# Shaping a nanobody around a proline

A proline, whose rigid ring offers a small nonpolar surface, sits just ahead of a helix on our target, a putative uroporphyrin-III c-methyltransferase from Lactobacillales. The structures and binding changes that follow are a model's predictions, not observations.

Target sequence: MTKIKLVRIYEHEQPAGYRILVDRLWPRGKSKKDANLDEWVKEIGPSTELRKWFNHDDTKYPEFRQKYIAELEHNPVTVSFVTRVKDELAKQDVLFLYGAKNKEHNQAVVLKEYVEQRL

Starting nanobody: QVQLQESGGGLVQAGGSLRLSCAASGSTFNIVVMGWYRQAPGKEREFVAAILSDGNTDYADSVKGRFTISRDNAKNTVYLQMNSLKPEDTAVYYCAVVEYVTGPKAYWGQGTQVTVSS

Co-folded model of the target and the binder:
Amino acid sequence: MTKIKLVRIYEHEQPAGYRILVDRLWPRGKSKKDANLDEWVKEIGPSTELRKWFNHDDTKYPEFRQKYIAELEHNPVTVSFVTRVKDELAKQDVLFLYGAKNKEHNQAVVLKEYVEQRL
Amino acid sequence: QVQLQESGGGLVQAGGSLRLSCAASGSTFNIVVMGWYRQAPGKEREFVAAILSDGNTDYADSVKGRFTISRDNAKNTVYLQMNSLKPEDTAVYYCAVVEYVTGPKAYWGQGTQVTVSS
């Protein structure tokens, strides 16, 4: 059974799977070679405005989640992203790579929940 | 670049029908999704329907059973057949397409007004 896994791109161990970077901005200190991505889907990431408003403030996470879900629902890229992930899950695990330090309160957590409800 | 041209909007009585068209031109070889969104006054733009290049479709719950999306791949054109129209369907309808080359990129039409009166 394949699954979607959340993987911080800076972790020492990187599991096998289809590697999708879901951050809008490129992770600092990573070369493209070292990142070893299958895809970078920056347009699925939260908007610049939403990212600046959140500013890694955990107290804003519940509102961030609601706002990001709204962005996903209005973003035409979302349909193609969900389809791509579904197609790839037929073959292998899919990794949502992210850079944020907080592993529990970041956009990749929200995106995984969103996509899983639509598989 | 992809250019989108929408047509088919207008005024219609409740219970009536309209057919929207959106033709894509330019670099259209990698269009993987075509779809429709709408925005009513004072509301956020919302998803209506999408069709993938393989023919799979998706609809918002509010339009299921009343609206049908289709595409003509030879013409790179997407259609939205809207039946049993209600006043709450009144909105500007926007065509959107997603091109996938090295990653997905969305393109938007200018919008076409649909007004449903009683």

Numbering runs sequentially along each chain, without an antibody scheme. That proline is the target's Pro76, initially touched by binder Tyr37, Ala96, Val98, Ala106 and Trp108. Substitutions are always in the binder, and each candidate is compared with the working design, the best so far.

## Candidate 1

Given Val33→Leu + Tyr100→Gly, the model expects improved binding. In CDR1, Leu33 keeps target Val79 but loses Ser80. In CDR3, glycine gives up tyrosine's hydrogen bond to target Glu39 and its packing there and against Ser80 and Arg84. New contacts from binder Val98, Thr102 and Lys105 may compensate. Both substitutions carry forward, though neither can be credited alone.

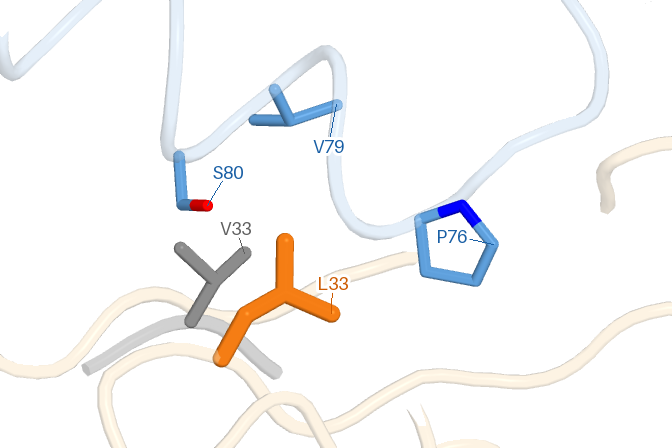
Val33→Leu beside Pro76, Val79 and Ser80, with old side chains in gray, new ones in orange and target residues in blue. Throughout, dashed lines are the polar contacts of just the one model drawn; the text counts only contacts that most of the models share.

## Candidate 2

With Val32→Ala + Leu33→Ile + Leu52→Tyr + Ala106→Ile introduced, predicted affinity falls sharply. The model cannot place this binder reliably, so we cannot tell what becomes of Leu33's contact with target Val79 or Ala106's backbone hydrogen bond to target Glu43.

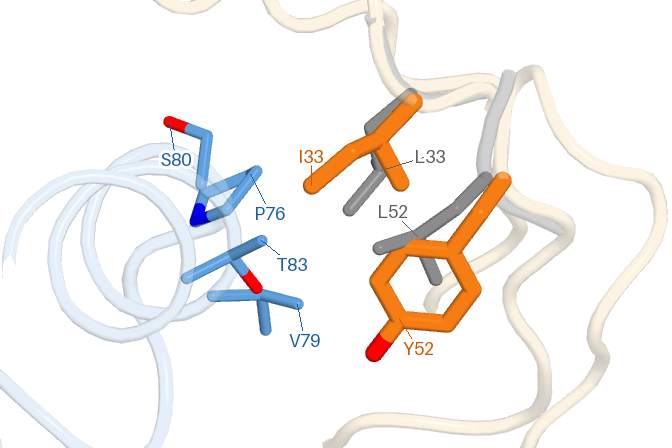
Leu52→Tyr and Leu33→Ile, laid onto the earlier pose near target Pro76, Val79, Ser80 and Thr83.

## Candidate 3

The Leu33→Ala + Leu52→Tyr + Asn56→Phe + Gly103→Pro variant is predicted to lose much affinity. The binder docks differently: Ala33 leaves target Val79 for Gln66, Tyr52 meets Pro62, Arg65 and Gln66, and Phe56 meets Glu113 and Gln117. New contacts need not mean a better interface.

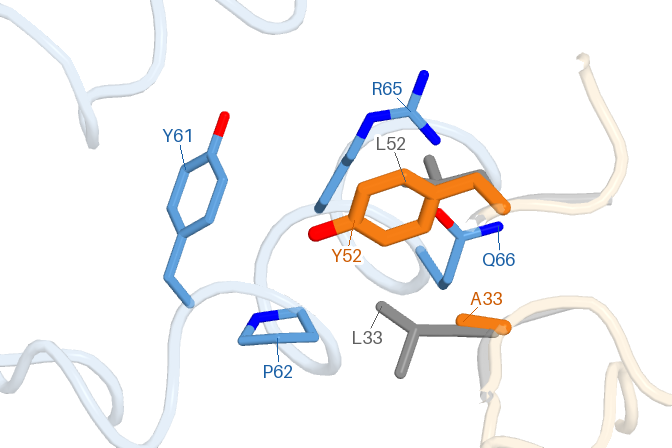
Leu52→Tyr and Leu33→Ala near target Tyr61, Pro62, Arg65 and Gln66, with the old binder laid onto the new pose.

## Candidate 4

Ala96→Phe + Val98→Phe is likely to be very detrimental to binding. Both small CDR3 residues lie against target Pro76, with Val98 also reaching Val77. No dependable pose emerges, perhaps because two aromatic rings overfill that space.

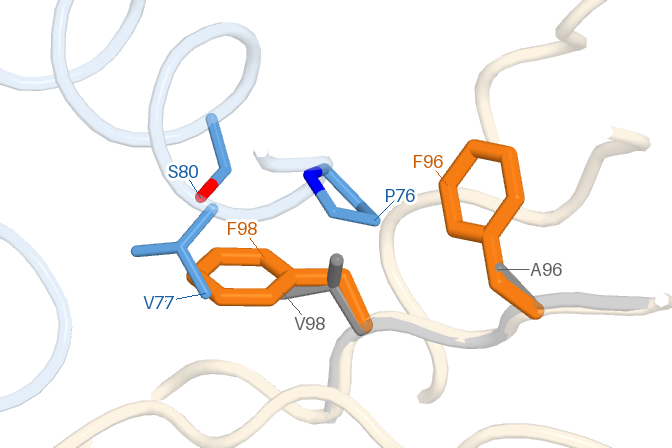
Val98→Phe and Ala96→Phe, laid onto the earlier pose near target Pro76, Val77 and Ser80.

## Candidate 5

Given Gly100→Trp, the model expects better binding. Where glycine made no lasting contact, tryptophan hydrogen-bonds to target Glu39 and lies against Glu39, Ser80, Phe81 and Arg84. Its indole combines a broad face with an NH donor, which plausibly suits this mixed surface and outweighs the contacts that binder Thr102, Lys105 and Ala106 lose with target Glu39 and Glu43. Trp100 joins the working design.

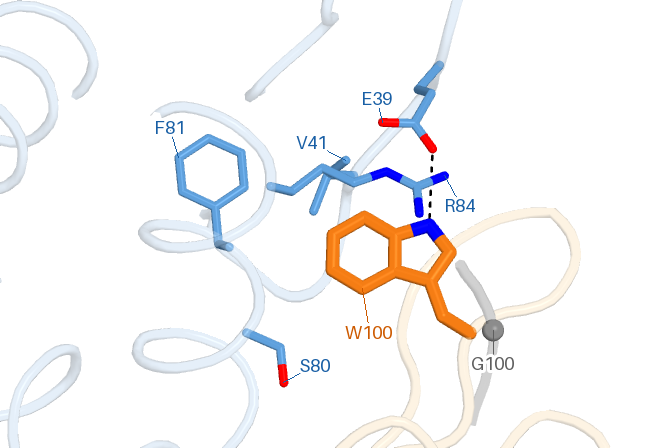
Gly100→Trp among target Glu39, Val41, Ser80, Phe81 and Arg84.

## Candidate 6

With Leu33→Phe + Val98→Ile + Gly103→Asn + Lys105→Asp introduced, computed affinity drops steeply. The residues facing target Val79 and Pro76 both grow, while CDR3 loses a flexible glycine and reverses a charge. Any of these could matter, and the docking is too uncertain to say which.

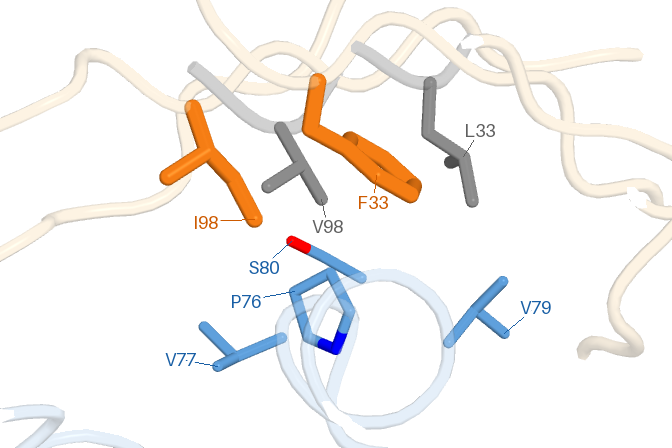
Val98→Ile and Leu33→Phe with target Pro76, Val77, Val79 and Ser80.

## Candidate 7

The Leu52→Tyr variant is expected to lose a great deal of affinity. In CDR2, leucine only grazes target Val79 and Thr83, whereas tyrosine rests against both. The fuller contact does not explain the loss.

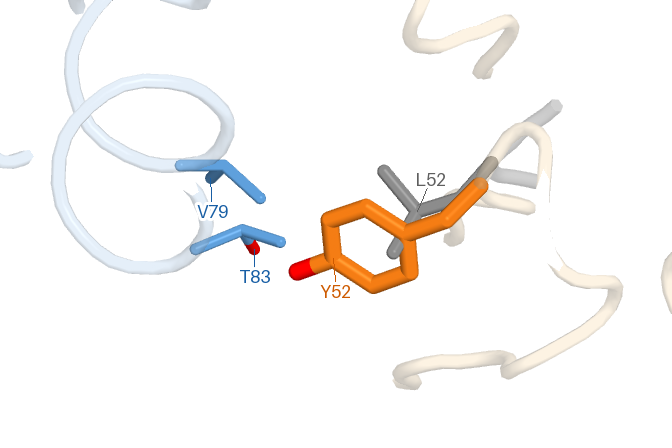
Leu52→Tyr beside target Val79 and Thr83.

## Candidate 8

Leu33→Tyr + Val98→Pro + Lys105→Arg + Ala106→Val is predicted to be strongly detrimental. Three of the replaced residues touch target Val79 or Pro76, and the model finds no convincing arrangement without them. Proline removes a backbone NH and might distort CDR3, but its effect is not isolated.

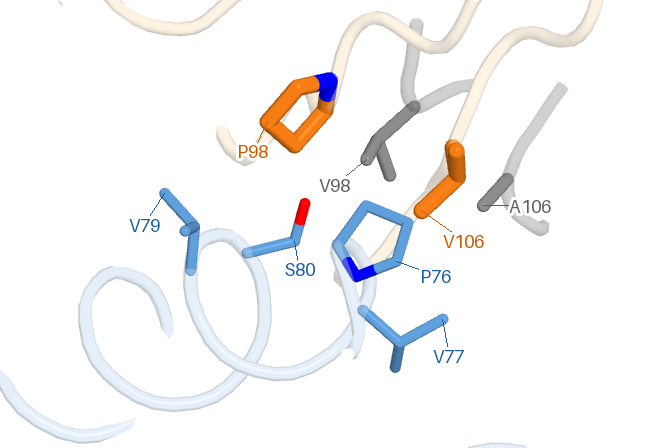
Val98→Pro and Ala106→Val with target Pro76, Val77, Val79 and Ser80.

## Candidate 9

Given Phe29→Ser + Leu33→Ser + Leu52→Tyr + Ala106→Val, the model expects improved binding. Ser33 leaves target Val79 and only brushes Pro76 and Ser80, while Tyr52 settles against Val79. Val106 maintains the Pro76 contact, and position 29 stays off the interface. Framework Phe47 gains packing and a backbone hydrogen bond with target His74, and binder Pro104 reaches Glu43.

Tyr52 was unfavorable alongside Leu33, so a smaller residue 33 may make room for it. Smallness cannot be the whole story, since candidate 3 had Ala33. All four substitutions enter the working design.

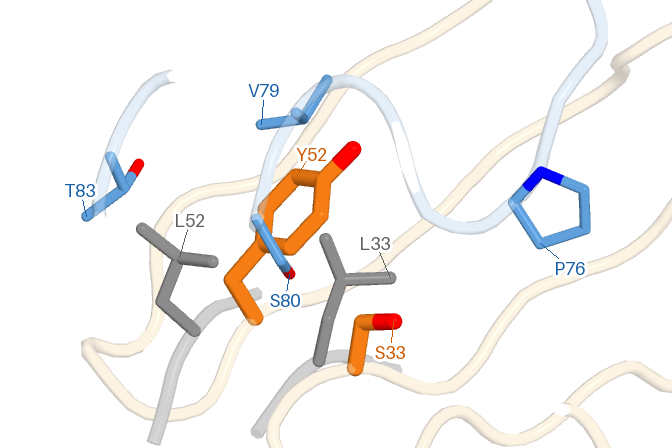
Leu33→Ser and Leu52→Tyr beside target Pro76, Val79, Ser80 and Thr83.

## Candidate 10

With Ser33→Arg + Ala96→Gly + Pro104→Leu + Val106→Leu introduced, predicted affinity plunges. Pro104 had fitted against target Val41, Glu43 and Val77, and the other three bordered Pro76. The pose becomes unreliable, possibly through crowding or a less rigid CDR3.

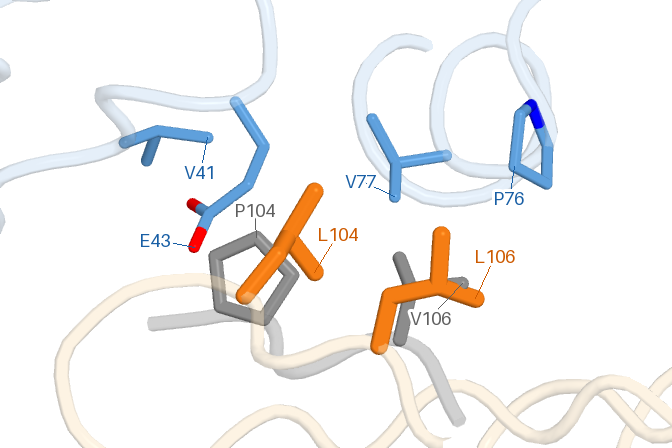
Pro104→Leu and Val106→Leu with target Val41, Glu43, Pro76 and Val77.

## Candidate 11

The Asp54→Ser variant should keep roughly the same predicted affinity. Neither side chain at this CDR2 position engages the target, so the charge seems dispensable. The working design retains Asp54.

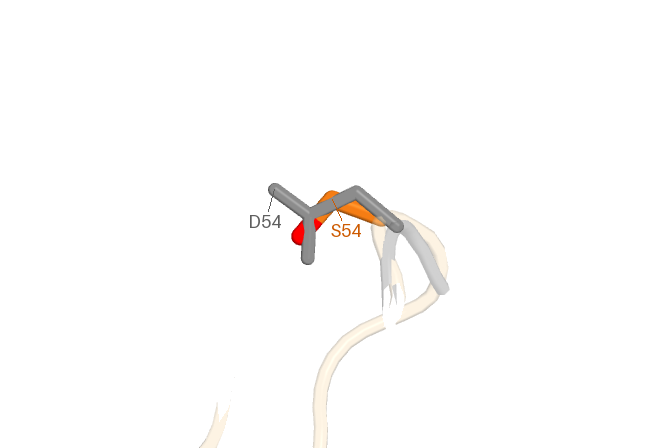
Asp54→Ser, with no target residue near enough to draw.

## Candidate 12

Tyr52→Phe + Glu99→Val + Trp100→Tyr + Val106→Ala is likely to be very harmful to binding. Phe52 still meets target Val79. Tyr100 preserves the Glu39 hydrogen bond but misses Val41 and Phe81, and binder Phe47 lets go of His74. Target Glu43 gains a backbone hydrogen bond from Ala106 and a salt bridge with Lys105, which apparently cannot compensate.

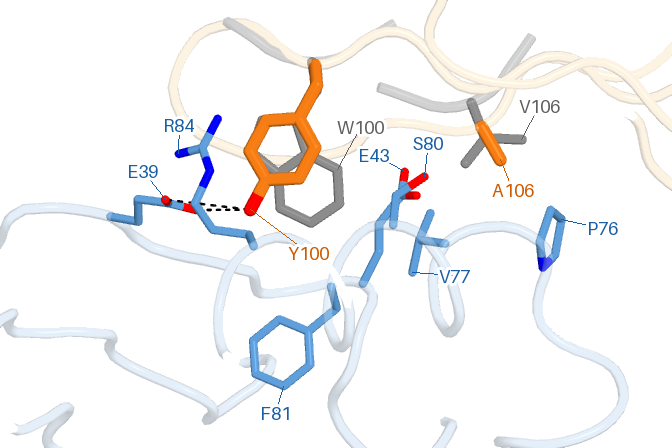
Trp100→Tyr and Val106→Ala with target Glu39, Glu43, Pro76, Val77, Ser80, Phe81 and Arg84.

## Candidate 13

Given Tyr52→Leu + Trp100→Tyr, the model expects greatly diminished binding. Leu52 holds target Val79, but Tyr100 again falls short of Val41 and Phe81, and Phe47's hydrogen bond to His74 disappears. This suggests that tryptophan's larger ring matters, although position 52 changes too.

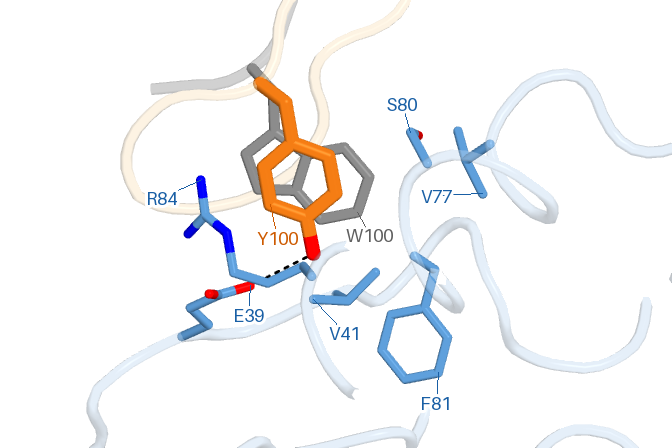
Trp100→Tyr with target Glu39, Val41, Val77, Ser80, Phe81 and Arg84.

## Candidate 14

With Asn30→Ser introduced, computed affinity holds about steady. This CDR1 position makes no stable target contact before or after, which probably explains the tolerance. Asn30 stays.

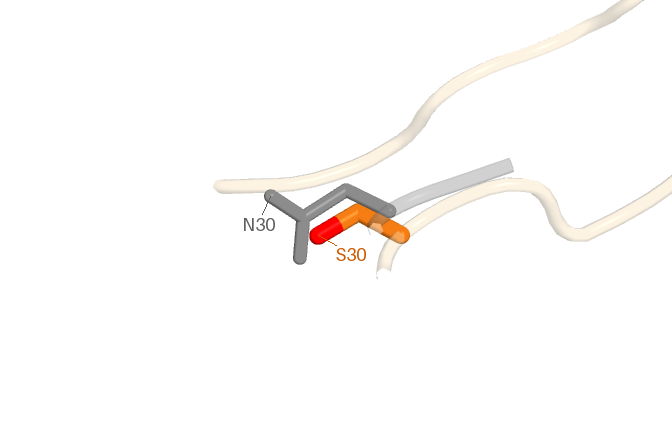
Asn30→Ser, with no target residue close enough to show.

## Candidate 15

The Ser33→Asp variant is predicted to lose substantial affinity. Aspartate turns a light touch on target Ser80 into a hydrogen bond, but binder Phe47 loses His74 and Val98 loses Val77. Shedding water from a carboxylate near nonpolar Pro76 may cost more than the bond returns.

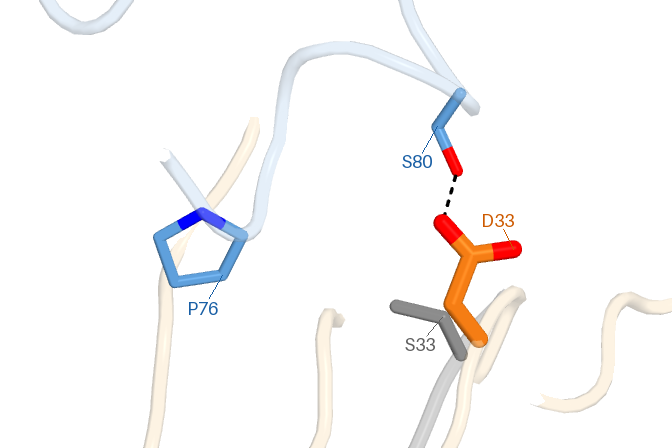
Ser33→Asp beside target Pro76 and Ser80.

## Candidate 16

Tyr52→Asp + Val101→Tyr + Thr102→Lys + Val106→Ile is expected to be highly detrimental. Asp52 trades packing against target Val79 for a hydrogen bond to Thr83, and positions 101 and 102 lose their faint contacts. Ile106 extends from Pro76 to Val77. A charge beside nonpolar Val79 is one possible cause.

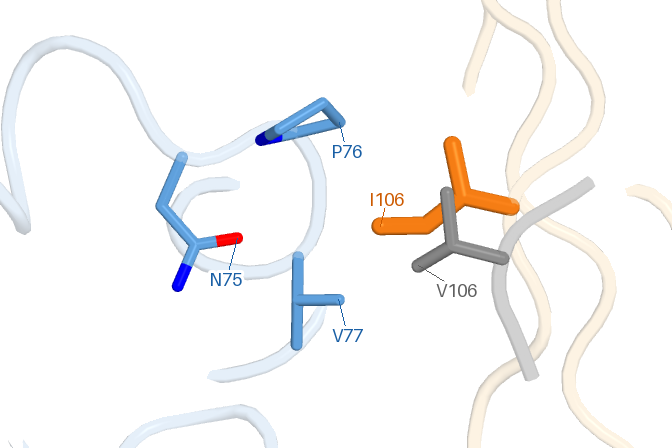
Val106→Ile beside target Asn75, Pro76 and Val77.

## Candidate 17

Given Trp100→Arg, the model expects far weaker binding and offers no trustworthy pose. Arginine could in principle pair with target Glu39, but it lacks the indole surface that covered Val41 and Phe81, and target Arg84 may repel it.

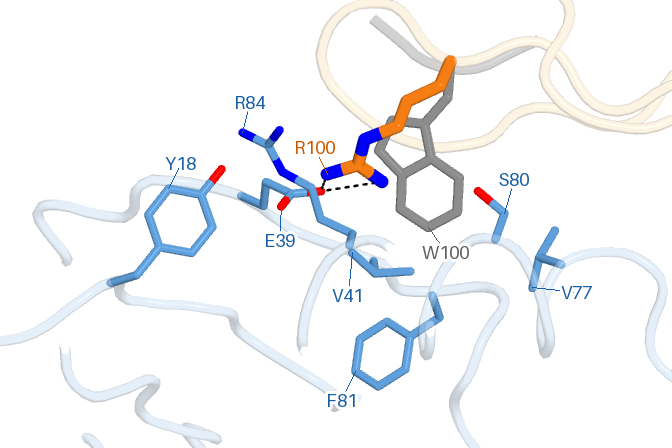
Trp100→Arg with target Tyr18, Glu39, Val41, Val77, Ser80, Phe81 and Arg84.

## Candidate 18

With Tyr52→Thr + Val106→Ile introduced, predicted affinity is essentially unchanged. Thr52 only skims target Val79 and Thr83, while Ile106 adds Val77 to its Pro76 contact. The effects might cancel, or both may be small. Ile106 is tolerable here, which directs suspicion toward candidate 16's other substitutions. The working design stands.

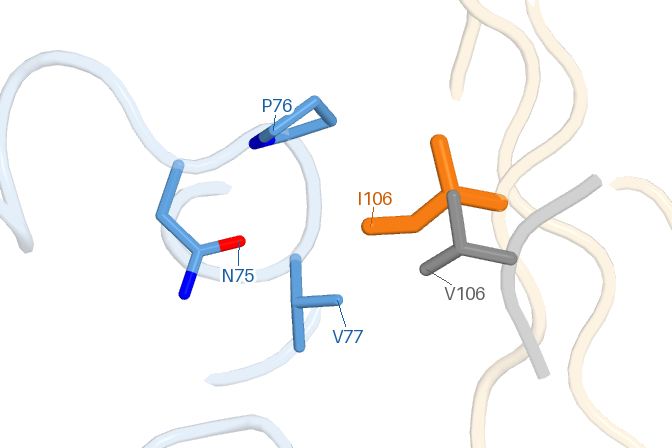
Val106→Ile against target Asn75, Pro76 and Val77.

## Candidate 19

The Val106→Phe variant is expected to lose much of its affinity. Like isoleucine, phenylalanine reaches target Pro76 and Val77, but now binder Val98 loses Pro76 and Phe47 loses His74. The ring may be wedging the partners apart.

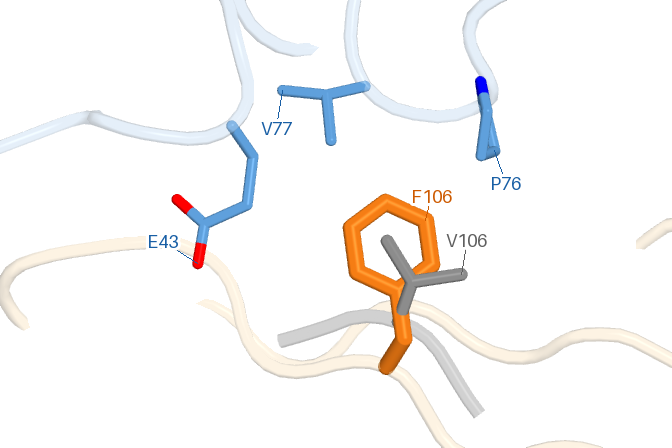
Val106→Phe with target Glu43, Pro76 and Val77.

## What the target asks of a binder

Candidate 9 is the best overall, with a confidently modelled interface and far better predicted binding than the start. Its net changes are Phe29→Ser + Val33→Ser + Leu52→Tyr + Tyr100→Trp + Ala106→Val.

Final nanobody: QVQLQESGGGLVQAGGSLRLSCAASGSTSNIVSMGWYRQAPGKEREFVAAIYSDGNTDYADSVKGRFTISRDNAKNTVYLQMNSLKPEDTAVYYCAVVEWVTGPKVYWGQGTQVTVSS

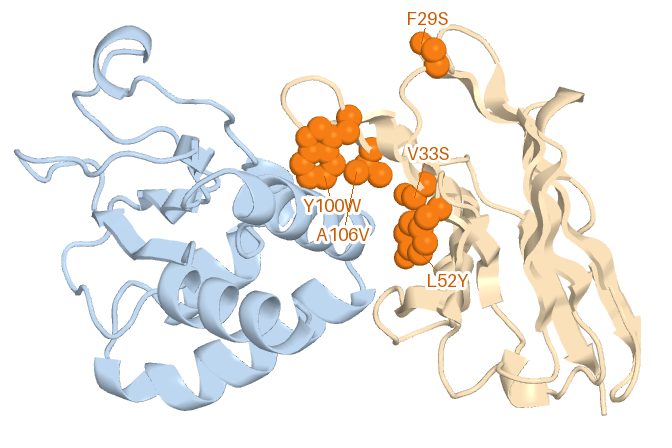
The final complex, with the target pale blue, the binder pale orange and side chains that differ from the start as orange spheres.

The predictions favor a close nonpolar fit around target Pro76, supplied by framework Tyr37 and Trp108 with compact Val98 and Val106. Position 106 can accept isoleucine, at least alongside Thr52. At position 100 they favor tryptophan, which hydrogen-bonds to target Glu39 while covering Val41, Ser80, Phe81 and Arg84. Binder Pro104 against Val41, Glu43 and Val77, and Phe47 against His74, support the fit.

Near target Val79, positions 33 and 52 are best chosen together: the favored design pairs small, neutral Ser33 with Tyr52. The predictions argue against Leu33 with Tyr52, aspartate at 33, arginine at 100, and phenylalanine at 106 or at 96 and 98 together. They also discourage buying a new polar contact at the cost of the surrounding packing.